Designing a nanobody against ZapA

How can a binder grip a surface where opposite charges sit side by side? The target is the cell division protein ZapA from Bacteroidota, and the site combines a strand carrying lysines and hydrophobic side chains with a helix carrying glutamates, an arginine and a tryptophan. Every structure and outcome here comes from computation, and none from experiment.

Target sequence: MNEKLAIKLKVLERTYPLRIEWNEEEKLREAAKRINDLVLRFKEHYADKDNQDLLTMACLQFASKVLDLETKQEQNNVEKHIDALCEDLDEFLKLNQ

Starting nanobody: EVQLVESGGGLVQAGESLRLSCAASGSTDDIVLMGWYRQPPGKQREGVAAITDAGEKGYAESVKGRFAISKANAKNTVYLQMNSLRPEDTAVYYCKVSDAVGGYWGQGTQVTVSS

Predicted starting complex, target first:
């Protein structure tokens, strides 16, 4: 399911031709929708900003969220490793009385 | 907005063939991708085949050589020819159509392949 097909994707006022793995198309459309929705909300609050400014603000927000999610994933991985080590230690202690 | 009407599902024996149809109506001028997904019992929906407005085609590895996607542009209709059907092809099959802005899904048609 990794064949690439030529599709079109609308972001703001422009339509972009892309070649993507065809089973990723729905995810990209959802991402574009989220960008368009966020820019619309920024336009409501920042009517004097152009699309470049609004896109920059949207990019900063999404990038900040990505950093937050990456931090949570790293914390969860450390917690899982600690739990696994504790279980191994408990088992070792039982075997050695 | 696009409305989809699926047809052609049913019960067949392994080795037999079925042809699915999906007719799109409404605002169809900007359709860029049409395709088929399926949801086997107890599993997540998975992609089966897709065709672009230019006629480029993609298939899931599990159906290559057995399934063929095609379209009739004058009717805004996409077809899935399913040959050499196997019990693991049993699923609800969904038509999907996309324009540059969004995607639209059919309600699904059951395909059941008995051994």
């Amino acid at each position: 399911m990794n064949e690439k097909l030529a599709i079109k994707l609308k972001v703001l006022e422009r339509t972009y031709p892309l070649r993507i793995e065809w089973n990723e198309e729905e995810k990209l459309r959802e991402a574009a929708k989220r960008i368009n929705d966020l820019v619309l909300r920024f336009k409501e609050h920042y009517a004097d900003k152009d699309n470049q400014d609004l896109l920059t603000m949207a990019c900063l927000q999404f990038a900040s969220k990505v950093l937050d999610l990456e931090t949570k994933q790293e914390q969860n991985n450390v917690e899982k490793h600690i739990d696994a080590l504790c279980e191994d230690l408990d088992e070792f202690l039982k075997l050695n009385q | 907005e696009v409305q989809l009407v699926e047809s052609g599902g049913g019960l067949v024996q392994a080795g037999e063939s079925l042809r699915l149809s999906c007719a799109a109506s409404g605002s169809t001028d900007d359709i860029v991708l049409m395709g088929w997904y399926r949801q086997p019992p107890g599993k997540q929906r998975e992609g089966v085949a897709a065709i672009t407005d230019a006629g480029e085609k993609g298939y899931a590895e599990s159906v290559k050589g057995r399934f063929a996607i095609s379209k009739a542009n004058a009717k805004n209709t996409v077809y899935l020819q399913m040959n050499s059907l196997r019990p693991e092809d049993t699923a609800v099959y969904y038509c999907k159509v996309s324009d540059a802005v969004g995607g639209y899904w059919g309600q699904g048609t059951q395909v059941t392949v008995s051994s």

Numbering runs sequentially along each chain, without an antibody numbering scheme. Mutated residues always belong to the binder, and the partners they touch belong to ZapA. Each design is built on and compared with the working design, the best so far, which is initially the starting nanobody.

Problem: Binder L33 rests against target E25, E56 bonds to A6's backbone and pairs with R19, Y59's backbone bonds to E3, and S98 touches E25 and R29. Is L33->F + E56->Q + Y59->E + S98->Y bad news for binding?

Solution: Yes, predicted binding suffers, and the mutations are dropped. No reliable complex emerges, so contacts cannot identify the culprit.

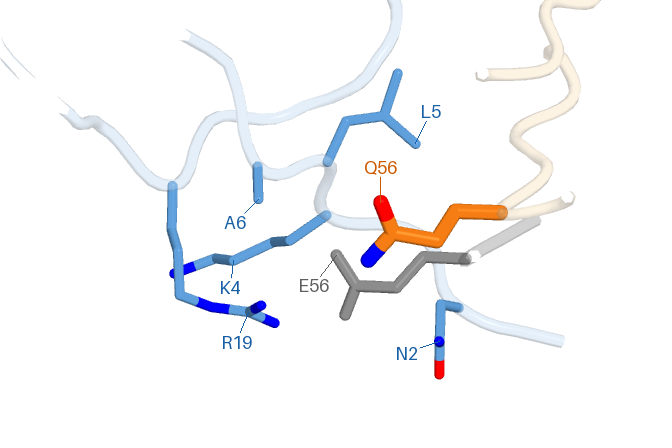
E56->Q near target A6 and R19, with the old side chain gray, the new one orange and target residues blue. These views use one predicted model apiece and draw its polar contacts as dashes; a bond that most other predictions lack is treated as absent in the text.

Problem: G58 grazes target E3, L5 and W22, Y59 bonds to E3, and G102 grazes R29. Would G58->R + Y59->F + G102->D hurt how the binder sticks?

Solution: No real effect is predicted, and the working design stays. R58 forms a salt bridge with E3 and D102 one with K33, while F59 loses the backbone bond. Extra charge pairs evidently need not add up to a gain.

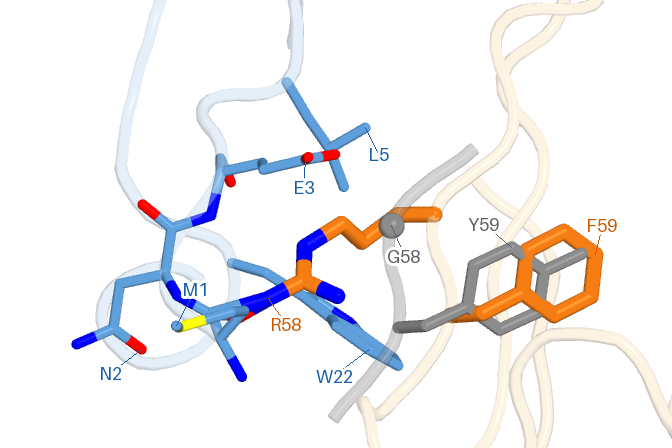
G58->R + Y59->F near target E3, L5 and W22.

Problem: L33 touches target E25, T52 touches L5, and the backbones of Y59 and D99 bond to E3 and R29. What is the net effect of L33->Y + T52->K + Y59->T + D99->L?

Solution: A predicted net loss, so none is kept. The binder cannot be placed with confidence; crowding at 33 or 52 is only a guess.

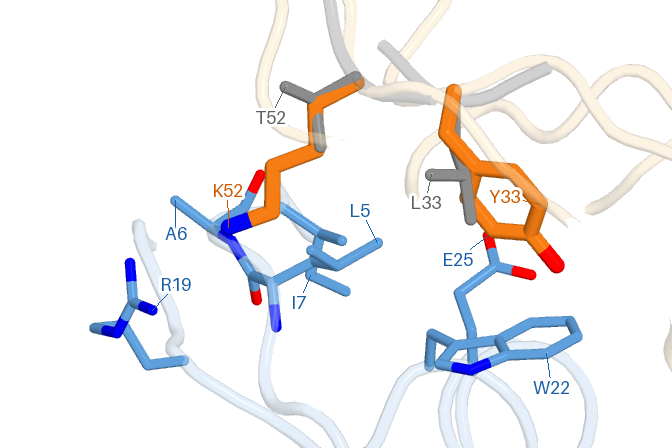
L33->Y + T52->K overlaid on the earlier pose, near target L5 and E25.

Problem: G103, in CDR3, only brushes target R29. Does G103->Q hurt binding?

Solution: No, it is predicted to help, and it joins the working design. Q103 hydrogen-bonds to E26's backbone and lies against E26 and R29, while binder R45 gains a salt bridge with E26. A neutral polar side chain probably suits this spot between opposite charges.

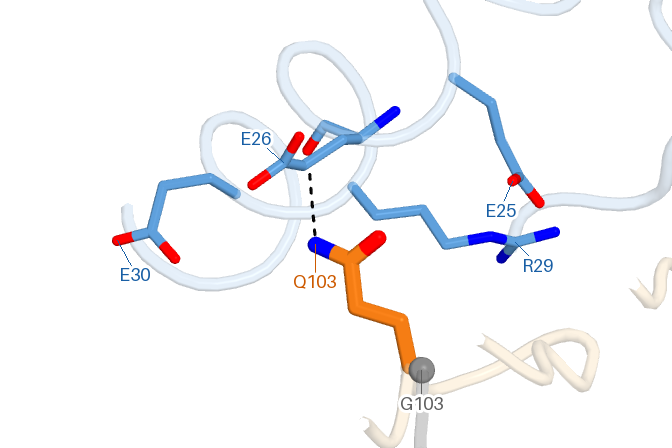
G103->Q near target E26 and R29.

Problem: E56 holds target A6 and R19, G58 grazes E3, L5 and W22, Y59 bonds to E3, and S98 now bonds to both E25 and R29. Should I expect E56->Q + G58->Q + Y59->F + S98->E to leave binding intact or change it?

Solution: Expect a large change for the worse; the set is discarded. There is no trustworthy structure, though E98 might be repelled by target E25.

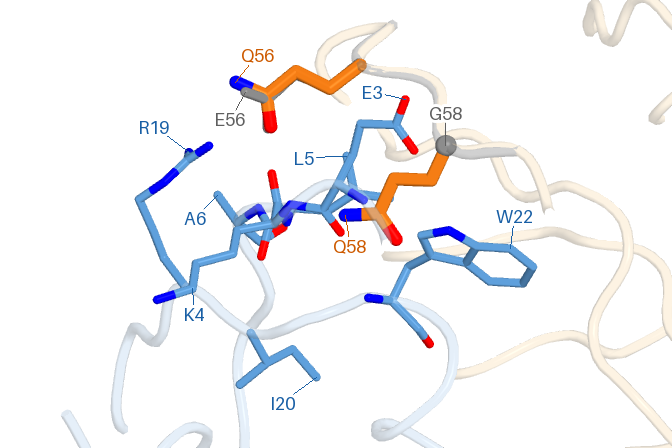
G58->Q + E56->Q overlaid on the earlier pose, near target L5, R19 and W22.

Problem: L33 touches target E25, D99's backbone bonds to R29, and A100 meets K8 and R29 and pairs backbones with K10. Is binding impaired by L33->I + D99->Q + A100->L?

Solution: No, it is preserved in the prediction, and the working design stands. I33 adds contact with I7 and Q99 keeps the R29 bond. L100 leans on K10 but loses the backbone pairing, so gains and losses may cancel.

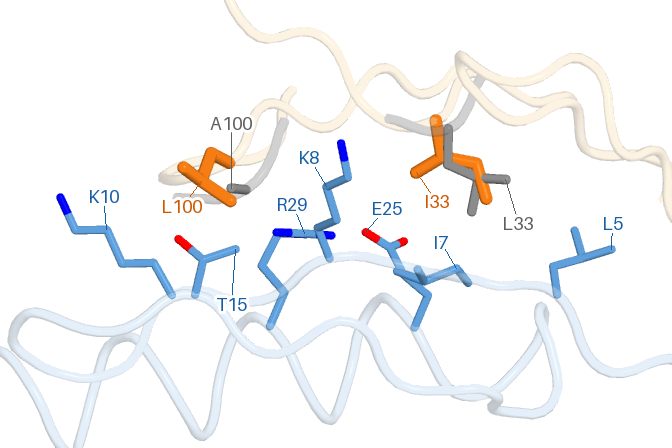
A100->L + L33->I near target I7, K8, K10 and E25.

Problem: L33, in CDR1, sits against target E25. Is L33->H bad news for binding?

Solution: Yes, predicted binding suffers badly, no dependable complex forms, and leucine stays. The phenylalanine and tyrosine designs also lost, so rings probably fit poorly here, although only histidine is tested alone.

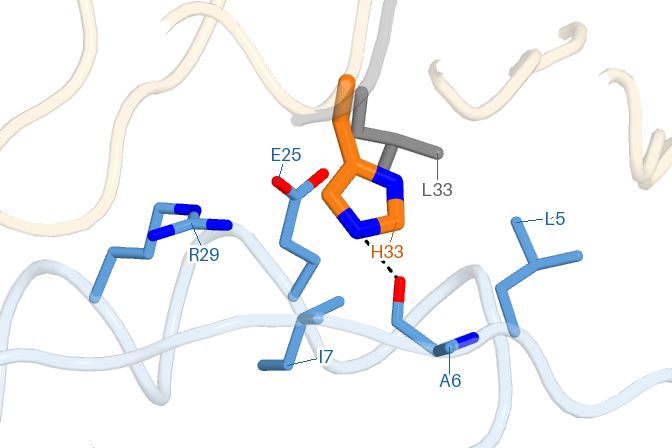
L33->H near target I7 and E25.

Problem: V32 now touches target I7, G58 grazes E3, L5 and W22, and S98 bonds to E25 and R29. Would V32->D + G58->A + S98->A hurt the binder's hold?

Solution: No, it should help, by the prediction, and all three are carried forward. D32 bonds to K8's backbone and forms a salt bridge with R29. A58 nestles against E3, L5 and W22, and A98 still touches R29 without serine's hydrogen bonds. Charge matching and a snugger fit are both plausible causes, but neither is isolated.

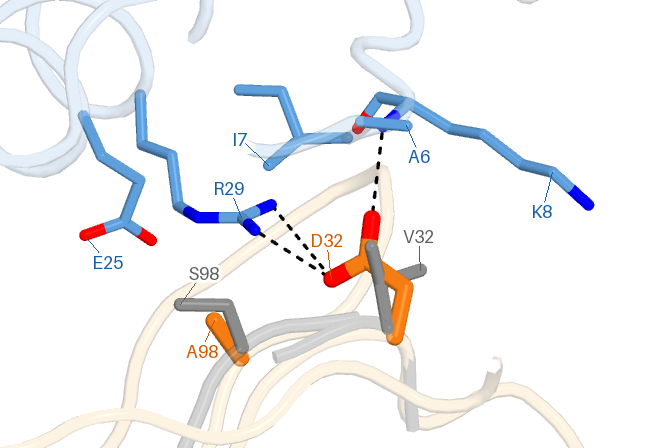
V32->D + S98->A near target K8, E25 and R29.

Problem: E56 holds target A6 and R19, Y59 bonds to E3, and A100 lies along K8, L9 and K10. What is the net effect of E56->I + Y59->W + A100->Q?

Solution: No net effect is predicted, so the working design is unchanged. I56 trades its polar bonds for contact with E3 and L5, W59's backbone bonds to N2, and Q100 adds a hydrogen bond to T15. The R19 salt bridge appears replaceable in this company.

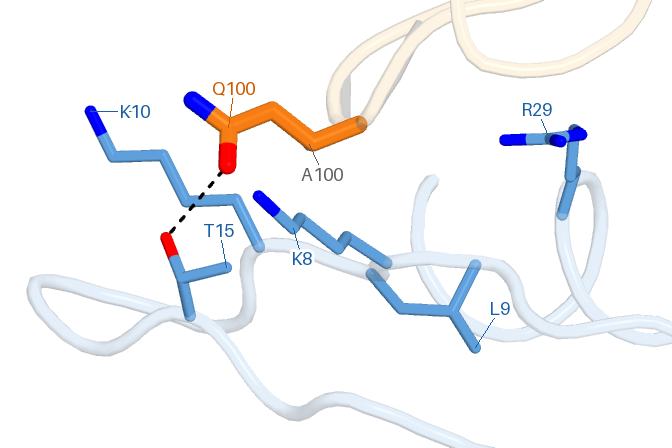
A100->Q near target K8, K10 and T15.

Problem: K96, in CDR3, forms a salt bridge with target E25 but sits near the like-charged R29. Does K96->L hurt binding?

Solution: Yes, it is predicted to hurt greatly, and lysine stays. L96 hardly reaches E25, and hydrogen bonds from binder Y37 to W22 and from Q103 to E26 vanish. The salt bridge probably outweighs any repulsion from R29.

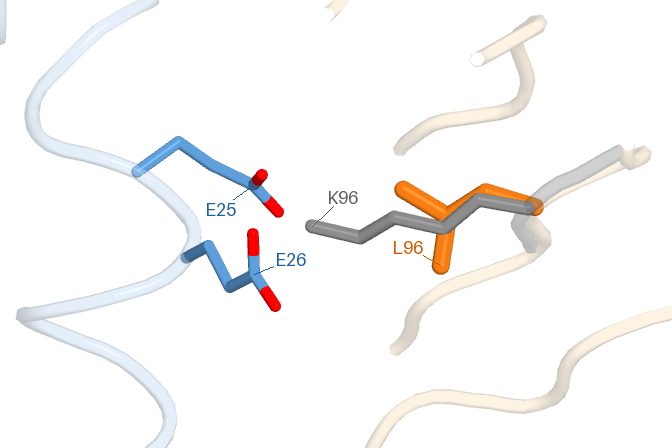
K96->L near target E25 and E26.

Problem: D53 and G55, in CDR2, have no lasting target contact, V101 rests on target K10, and G102 grazes R29. Should I expect D53->G + G55->D + V101->T + G102->N to leave binding intact or change it?

Solution: Expect a change for the better; all four enter the working design. G53 and D55 make no lasting contact, while T101 and N102 merely brush K10 and K33. Elsewhere, D32 settles against I7 and K8, and E56 against L5. The mutated residues' own contacts do not explain the gain, which may reflect loop shape.

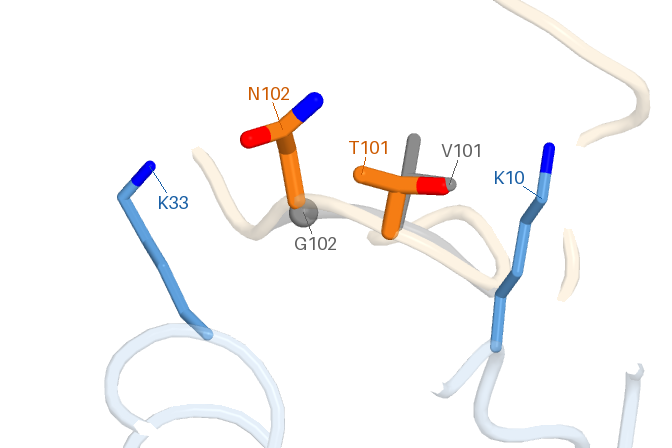
V101->T + G102->N near target K10 and K33.

Problem: D32 engages target I7, K8 and R29, G53 has no lasting partner, and A58 fits against E3, L5 and W22. Is binding impaired by D32->F + G53->D + A58->G?

Solution: Yes, predicted binding is impaired, and the set is dropped. F32 still touches I7 and K8 but loses the hydrogen bond and salt bridge, and G58 nearly loses contact. A new salt bridge from D53 to K8 apparently cannot compensate.

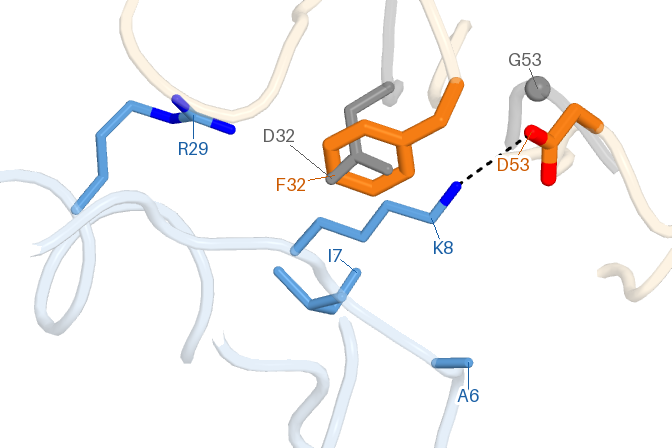
D32->F + G53->D near target I7, K8 and R29.

Problem: D32 pairs with target R29, T52 touches L5, and K96 pairs with E25. Is D32->E + T52->N + K96->R bad news for binding?

Solution: Yes, modelled binding suffers, so none is kept. Both salt bridges survive, and N52 exchanges L5 contact for a bond to A6's backbone. Binder Q103, however, loses its hold on E26 and R29, perhaps displaced by the larger arginine.

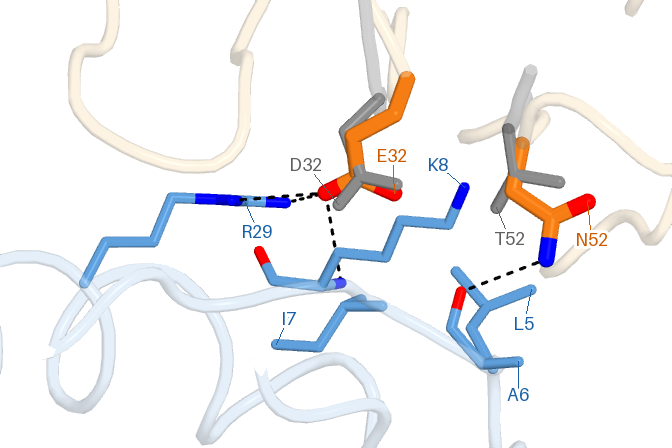
D32->E + T52->N near target L5, A6 and R29.

Problem: D99's backbone bonds to target R29, A100 touches K8 and pairs backbones with K10, and N102 brushes K33. Would D99->N + A100->K + N102->M hurt binding?

Solution: Yes, it is predicted to hurt severely, and the mutations are rejected. The binder's placement is uncertain, but removing an acid and adding lysine beside target K8 and K10 could cause repulsion.

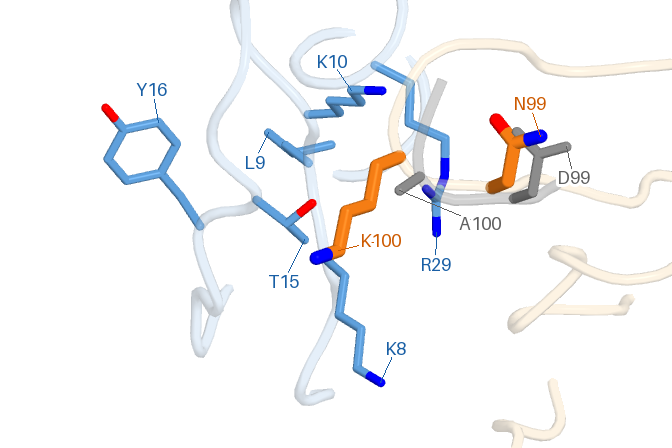
A100->K + D99->N overlaid on the earlier pose, near target K8, K10 and R29.

Problem: D32 engages target I7, K8 and R29, L33 touches E25, A98 touches R29, and A100 meets K8 and K10. What is the net effect of D32->T + L33->I + A98->V + A100->E?

Solution: A large predicted loss, leaving the working design in place. No credible complex is available to explain it. I33 was tolerated earlier, so suspicion leans toward the others, including the lost acid at 32.

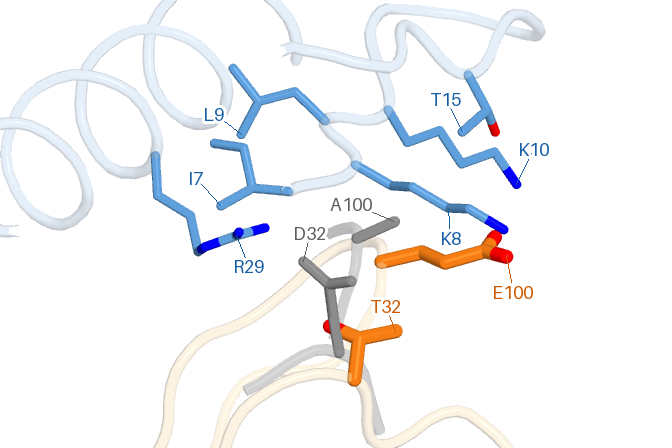
A100->E + D32->T near target K8, K10 and R29.

Problem: K96 pairs with target E25, close to R29. Does K96->S hurt binding?

Solution: Yes, predicted binding falls sharply, and lysine stays. S96 has no lasting contact and binder Q103 lets go of E26, although Y37 gains a bond to E25. Since leucine also lost, the missing positive charge is the likely cause.

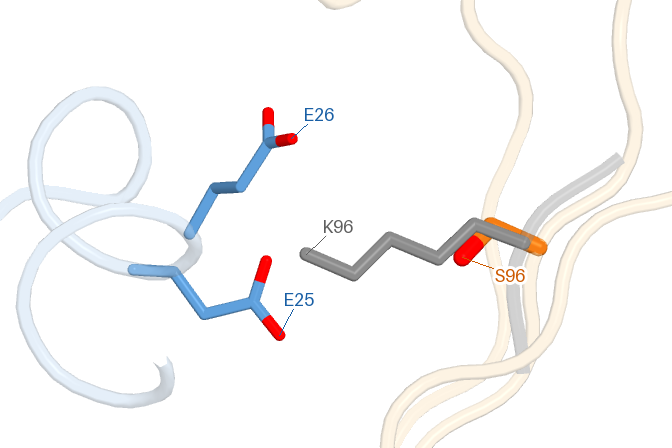
K96->S near target E25 and E26.

Problem: D32 and E56 pair with target R29 and R19, K96 pairs with E25, and A100 meets K8 and K10. Should I expect D32->G + E56->K + K96->F + A100->S to leave binding intact or change it?

Solution: Expect a large change for the worse; nothing is kept. No convincing complex forms, plausibly because three salt bridges are removed and K56 would face the positive R19.

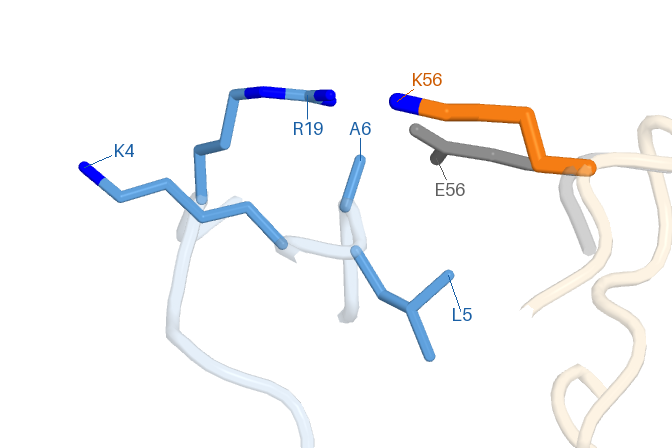
E56->K overlaid on the earlier pose, near target A6 and R19.

The best design overall carries V32->D + D53->G + G55->D + G58->A + S98->A + V101->T + G102->N + G103->Q. It is predicted to bind far better than the start, with moderate confidence in the modelled interface.

Final nanobody: EVQLVESGGGLVQAGESLRLSCAASGSTDDIDLMGWYRQPPGKQREGVAAITGADEKAYAESVKGRFAISKANAKNTVYLQMNSLRPEDTAVYYCKVADATNQYWGQGTQVTVSS

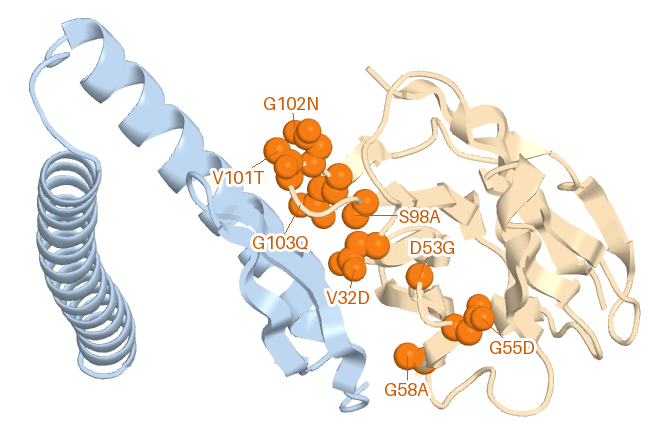
The final complex, with the target pale blue, the binder pale orange and side chains that differ from the start as orange spheres.

What does ZapA want from a binder? The predictions favor lysine at binder position 96 facing target E25, glutamine at 103 against E26 and R29, and leucine or possibly isoleucine at 33. These have the clearest support, from single mutations at each position. Grouped mutations suggest aspartate at 32 to engage K8's backbone and R29, and alanine at 58 and 98 for a close fit. Binder Y37 and A50 cover target W22, A100 pairs backbones with K10, and E56 meets R19, though 56 and 100 accept some substitutions.

The predictions disfavor rings at 33 and uncharged residues at 96. More tentatively, they disfavor removing the acid at 32, lengthening the charged side chains at 32 and 96 together, and placing lysine at 56 or 100 beside the target's positive charges.